The target is a DUF1285 domain-containing protein from Cellvibrionaceae.

Target sequence: MNSPTSSILDTIADLEKQYCDKLPPVHLWSPELNGDLDMRIDREGQWFYQGSRIERLPMVKMFSTILKREADDYFLVTPVEKWRIQVEVAPFLITAWREVDANGEPGLALATNVGTEFLLDGDHPMWVDVATDGSPLPSVMVRGNLPGLLSRAVYYQLAEIATEEDGRFFVQSCGERFYLG

Starting binder sequence: MEEEEEFEEEEFEEIIEEFESNGFKGGLKIILEILLENDDDDEVIEKLFEKLLQLMAKAKKKKKQ

Predicted complex (target, then binder):
Amino acid sequence: MNSPTSSILDTIADLEKQYCDKLPPVHLWSPELNGDLDMRIDREGQWFYQGSRIERLPMVKMFSTILKREADDYFLVTPVEKWRIQVEVAPFLITAWREVDANGEPGLALATNVGTEFLLDGDHPMWVDVATDGSPLPSVMVRGNLPGLLSRAVYYQLAEIATEEDGRFFVQSCGERFYLG
Amino acid sequence: MEEEEEFEEEEFEEIIEEFESNGFKGGLKIILEILLENDDDDEVIEKLFEKLLQLMAKAKKKKKQ
């Protein structure tokens, strides 16, 4: 007897691992900083090169594979070059979520604007920053130290299913709590 | 399918030869401009991107010998 939920979880975990295993090994590359590249990622995860939006999503996804973060700075790197770019809030946007079964426990799968999906678990910490105007910037680690901003729709939807306890609210996924405020 | 791959492979070879002839100077900007101005299918562009990164990695290793 096969559980469809166990099969779905294995697929998500396998696909995430397969994707990550295929990524360029940017952590092994330590080129000198070449300077600033006229590349900007806005708070909706849109990429602009020299002021023109990169409209083909597969290209955005492809360039996102060579992102590297050092402290609060973001770079695109190759084996021989490193260029600083501008990121307004986060390099990824979380655009969707769904409930899944995580080995017999409730889990949440989050989807990024570049079409990747991951299981919200201990490898993907969540937190809420506050912008200068006081508005929340709900964030999650998408891959390594590269964050994603929850879209307003995702944040509101998760808040609707959240548990409130002692003036704070959280969602549970894979046996862990992830606070939304 | 085979005809499309052969045609696209020839296009790749010309782009790769130009990239190598420039000694990988400004490689990321060259990659960006080549890929962003190219009308080919997304799969073709992704293969070219991977190939260009591989060539840069090989060139760096040879300099260390």

All structures and binding outcomes described here are computed predictions, not experimental measurements.

## Variant 1: M56G

Met56, in the binder's third helix, rests against target Thr78, Pro79 and Val80. Its replacement with glycine is favored by the calculation, and M56G enters the parent sequence. Gly56 only grazes Pro79 and Val80, while binder Asn38 gains a hydrogen bond to target Arg56. Removing bulk may let the binder settle differently against this target loop.

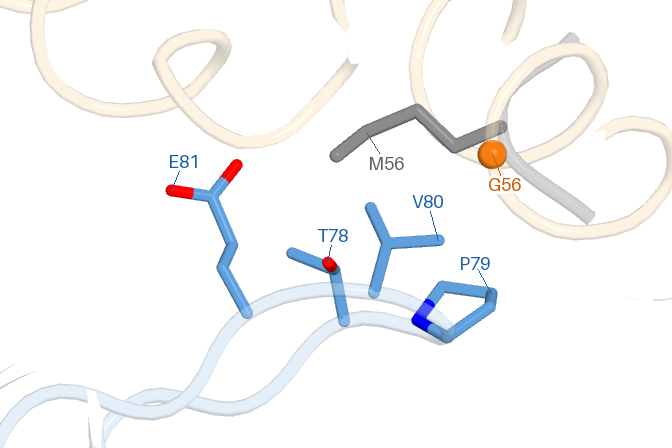
M56G beside target Thr78, Pro79, Val80 and Glu81, with the old side chain gray, the new one orange and target residues blue. These views use one predicted model apiece and draw its polar contacts as dashes; the text counts only contacts that most of the models share.

## Variant 2: D42E

Binder Asp42, early in the third helix, forms a salt bridge with target Arg56 and contacts Pro58 and Met59. With glutamate here, the modelled interaction gets much weaker. Glu42 retains only the Pro58 contact, suggesting that the longer side chain places its charge poorly.

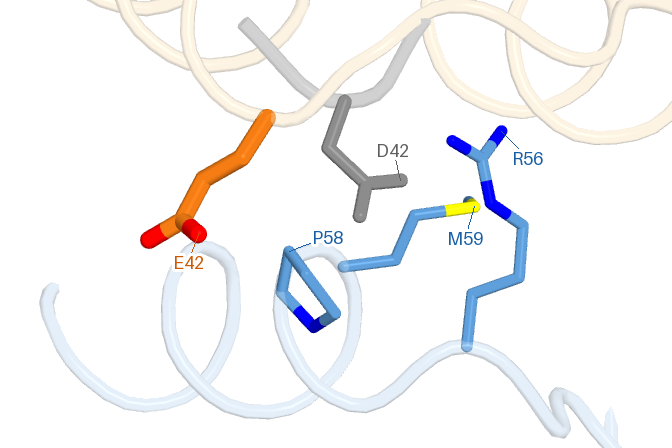
D42E with target Arg56, Pro58 and Met59.

## Variant 3: D42Q

The same aspartate, paired with target Arg56, now becomes neutral glutamine. Predicted binding is essentially unchanged, and the parent sequence keeps Asp42. Gln42 lacks the salt bridge but still meets target Pro58 and Met59. Losing the bridge therefore cannot alone explain the glutamate result; a poorly placed charge or the lost methionine contact may matter more.

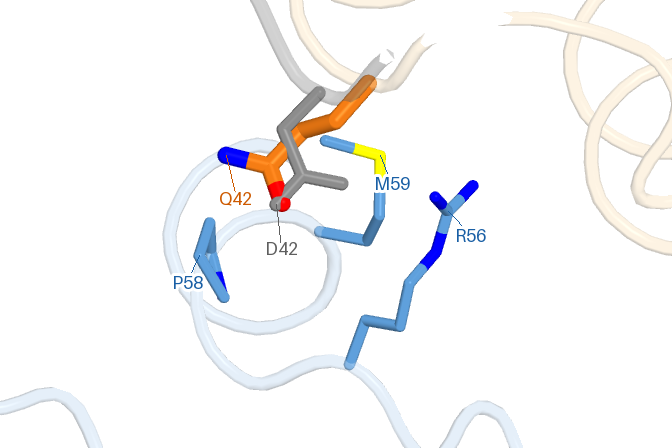
D42Q with target Arg56, Pro58 and Met59.

## Variant 4: L32M

Leu32, in the binder's second helix, lies against a hydrophobic patch of target Leu37, Met39, Tyr49 and Phe63. The calculation neither favors nor disfavors methionine, so leucine stays. Met32 preserves these contacts except for Leu37, as might be expected of a flexible, similarly nonpolar side chain.

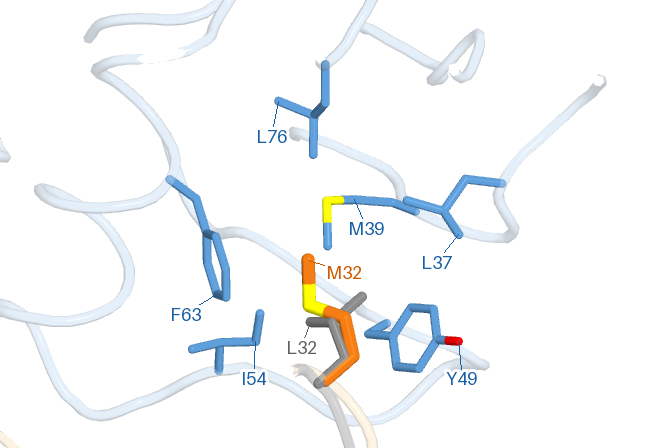
L32M among target Leu37, Met39, Tyr49, Ile54, Phe63 and Leu76.

## Variant 5: K29V

Also in the second helix, binder Lys29 leans on target Leu37 and Trp83. Replacing it with valine is expected to hurt binding. Val29 reaches only Trp83. Lysine's long hydrocarbon stem probably covers this surface better, and the β-branched valine is also less suited to a helix.

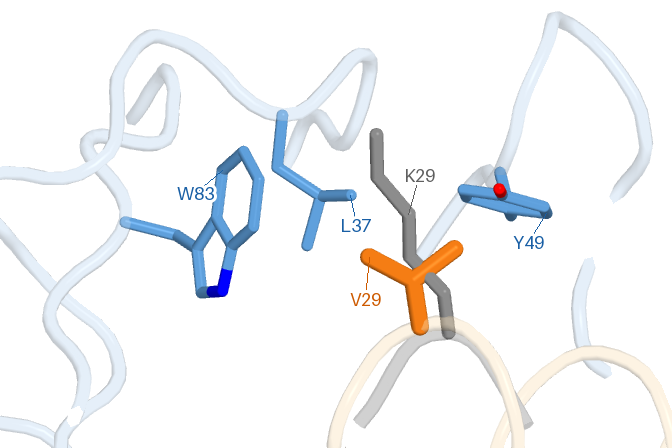
K29V near target Leu37, Tyr49 and Trp83.

## Variant 6: F24A

Phe24 sits in the loop before the binder's second helix and only brushes target Val80 and Glu81. The modelled interaction gets stronger with alanine, and F24A joins M56G in the parent sequence.

Ala24 is equally peripheral, but binder Gly26 gains a backbone hydrogen bond to target Glu81. Further along, backbone bonds from binder Asn38 and Asp39 to target Arg56 replace the earlier bonds from Asn38 and Asp40. The benefit thus seems indirect, perhaps arising because the loop sits closer without the ring.

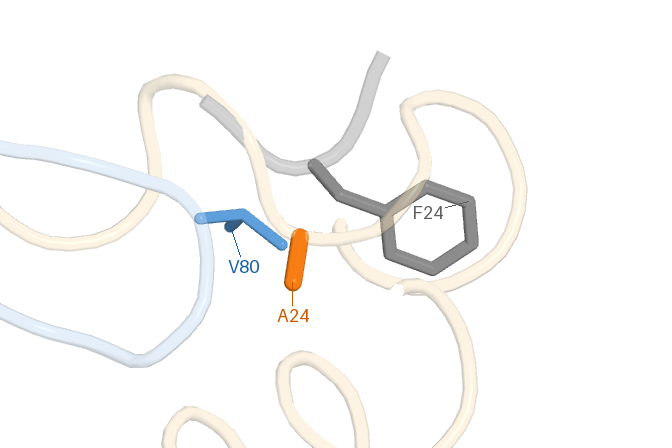
F24A beside target Val80.

## Variant 7: I45M

Ile45, in the binder's third helix, touches target Met59. Methionine at this position is disfavored by the calculation. Although Met45 also reaches target Pro58 and Met62, binder Asn38 loses its backbone bond to Arg56, and binder Lys25 and Leu35 lose contact with Val80 and Ile54, respectively. The longer side chain may gain local packing by displacing the rest of the interface.

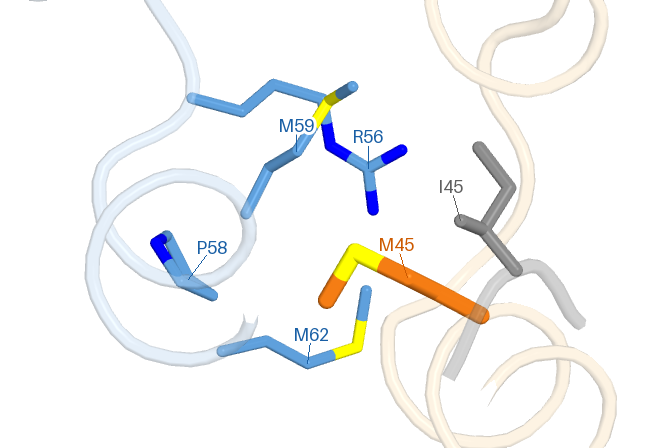
I45M with target Arg56, Pro58, Met59 and Met62.

## Variant 8: G26K

Gly26, in the binder loop, makes a backbone hydrogen bond to target Glu81. Lysine here is expected to hurt binding considerably. Despite its complementary charge, Lys26 scarcely meets Glu81, and the bond disappears. Neighboring binder Lys25 leaves target Val80 and bonds through the backbone to Asn34. The original loop shape probably depends on glycine's conformational freedom.

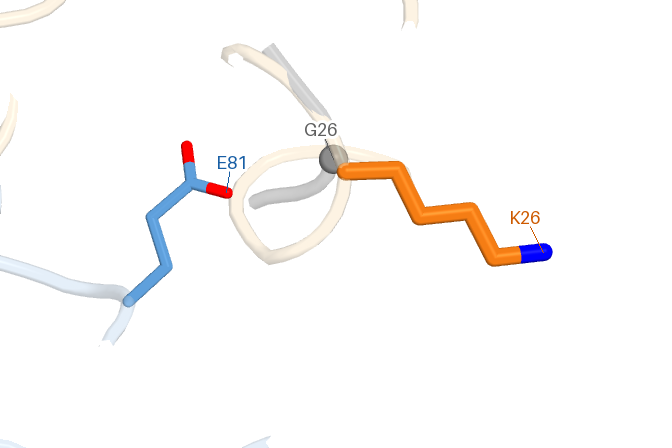
G26K beside target Glu81.

## Variant 9: A59E

Late in the binder's third helix, Ala59 makes only glancing contact with target Val80. Glutamate leaves the modelled interaction about as strong as before and is not retained. Glu59 does lie against Val80, but a charged group beside a nonpolar residue at the rim presumably offers little.

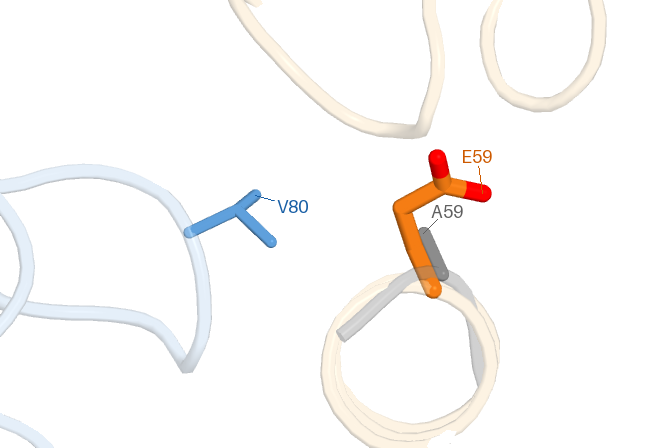
A59E beside target Val80.

## Variant 10: L52M

Leu52, on the same binder helix, just reaches target Thr78. Methionine is expected neither to help nor to hurt, and the parent sequence stands. Met52 meets Thr78 more fully, and binder Ile31 and Asp40 gain contacts with target Phe63 and Arg56, respectively. These additions apparently contribute little.

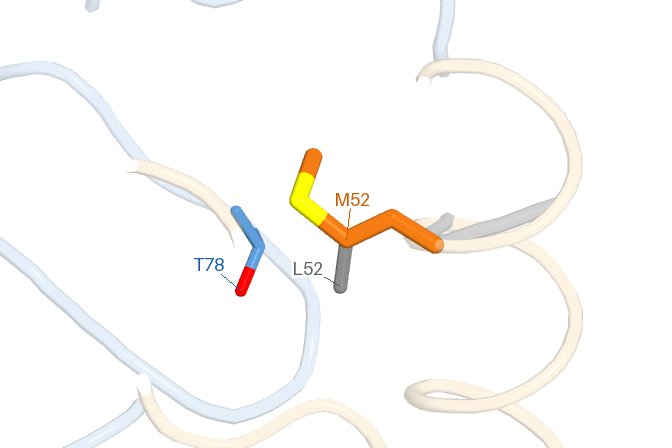
L52M beside target Thr78.

## Variant 11: L28N

Near the start of the second helix, binder Leu28 nestles against target Ile66, Thr78 and Glu81, with a backbone hydrogen bond to Glu81. Asparagine is strongly disfavored by the calculation. The binder can no longer be placed reliably, so no new contacts can be assigned. Burying a polar amide in this largely nonpolar site plausibly removes an anchor.

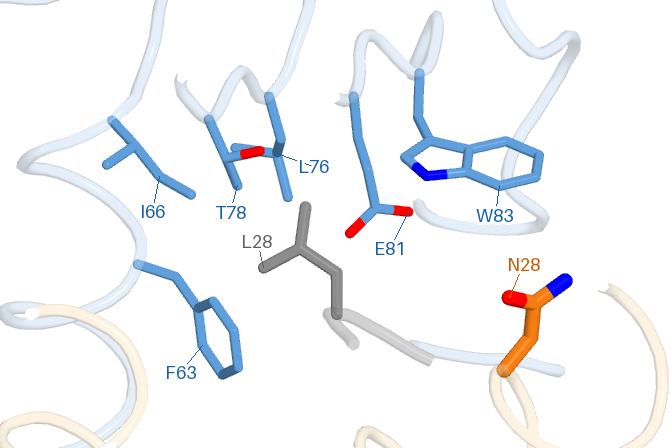
L28N, laid onto the parent's pose, among target Phe63, Ile66, Leu76, Thr78, Glu81 and Trp83.

## Variant 12: L35D

Binder Leu35, late in the second helix, contacts target Ile54, Met59 and Phe63 and bonds through the backbone to Arg56. The modelled interaction gets weaker when it becomes aspartate. Asp35 keeps the backbone bond and Met59 contact and adds a salt bridge to Arg56, but gives up Ile54 and Phe63. The ion pair seemingly cannot repay the lost hydrophobic packing.

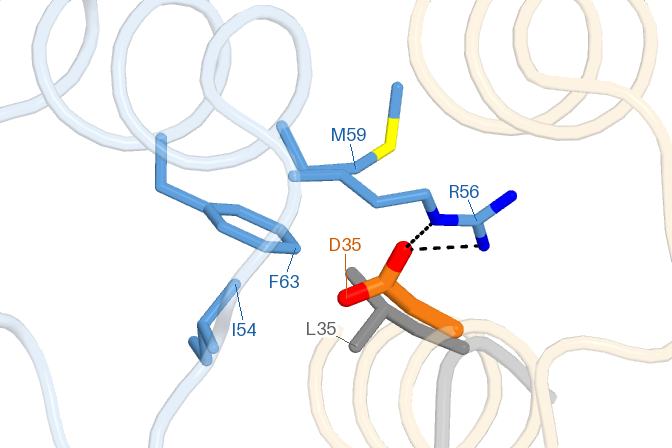
L35D with target Ile54, Arg56, Met59 and Phe63.

## Variant 13: F49H

Phe49, in the binder's third helix, sits against target helix residues Met62, Phe63 and Ile66. Histidine is expected to hurt binding severely. The binder adopts another pose, in which His49 hydrogen-bonds to the backbone of target Lys22 and Leu23 and contacts Leu23, Pro24 and Pro25. A smaller, polar ring probably suits the original hydrophobic site poorly.

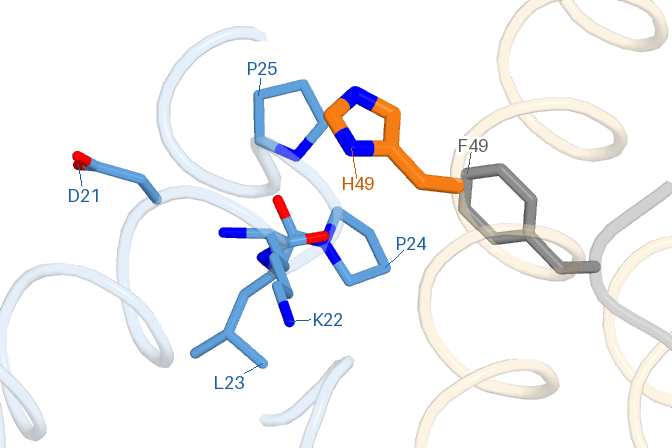
F49H with target Asp21, Lys22, Leu23, Pro24 and Pro25, the old binder laid onto the new pose.

## Variant 14: L32S

Binder Leu32, still against target Leu37, Met39, Tyr49 and Phe63, is now shortened to serine. The calculation shows no real preference, and leucine remains. Ser32 touches only Tyr49, while binder Leu28 gains contacts with target Leu76 and Trp83, and binder Glu33 with Tyr49. These may compensate, but the tolerance of both methionine and serine suggests that position 32 matters less than its contacts imply.

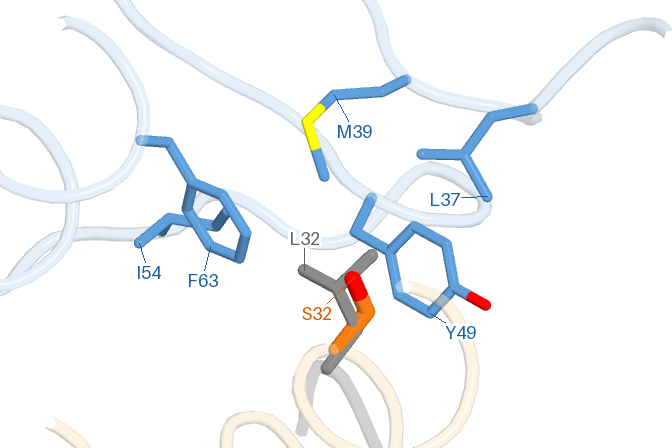
L32S among target Leu37, Met39, Tyr49, Ile54 and Phe63.

## Variant 15: F49Y

This replacement adds a hydroxyl to binder Phe49, whose ring contacts target Met62, Phe63 and Ile66. The modelled interaction gets far weaker. The pose again changes, leaving binder Tyr49 against target Pro25. Taken with histidine, this suggests that aromaticity is insufficient and that the site accommodates polar ring groups badly.

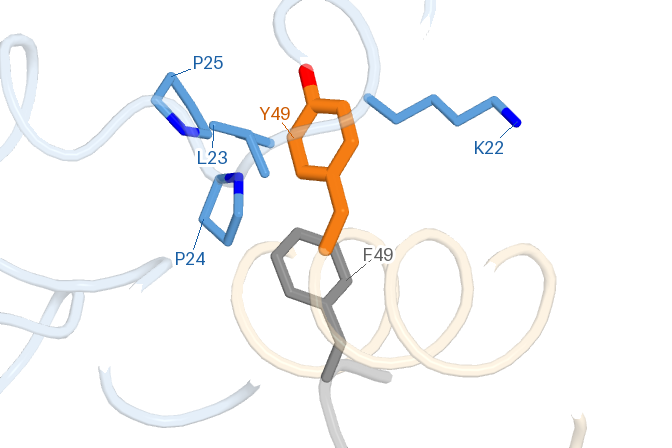
F49Y with target Lys22, Leu23, Pro24 and Pro25, the old binder laid onto the new pose.

## Final design and target preferences

The best design carries F24A/M56G. The calculation strongly favors it over the starting binder and models its interface with confidence.

Final binder sequence: MEEEEEFEEEEFEEIIEEFESNGAKGGLKIILEILLENDDDDEVIEKLFEKLLQLGAKAKKKKKQ

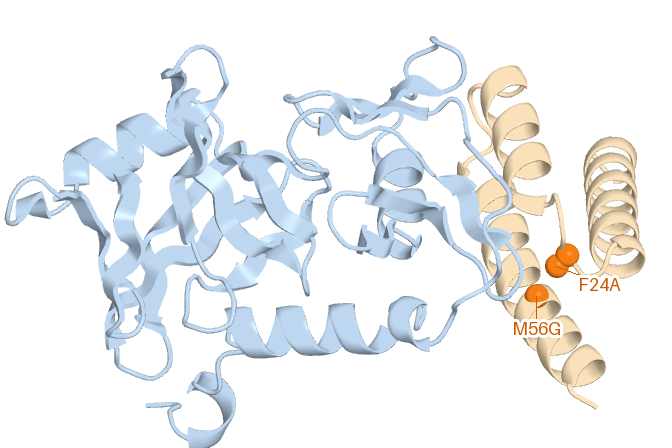
The final complex, with the target pale blue, the binder pale orange and side chains that differ from the start as orange spheres.

The predictions favor nonpolar side chains at three binder positions: Leu28 against target Ile66 and Thr78, Phe49 against Met62, Phe63 and Ile66, and Leu35 against Ile54, Met59 and Phe63. They also favor binder Gly26, with its backbone bond to target Glu81, and a long side chain at binder position 29 spanning target Leu37 and Trp83. Beside the target loop containing Val80, small residues are preferred at binder positions 24 and 56.

Binder positions 32, 52 and 59 tolerate the replacements tried, and position 42 accepts aspartate or glutamine. The calculation argues against glutamate at 42, methionine at 45, lysine at 26, valine at 29 and polar groups at 28, 35 or 49, even where these create new contacts.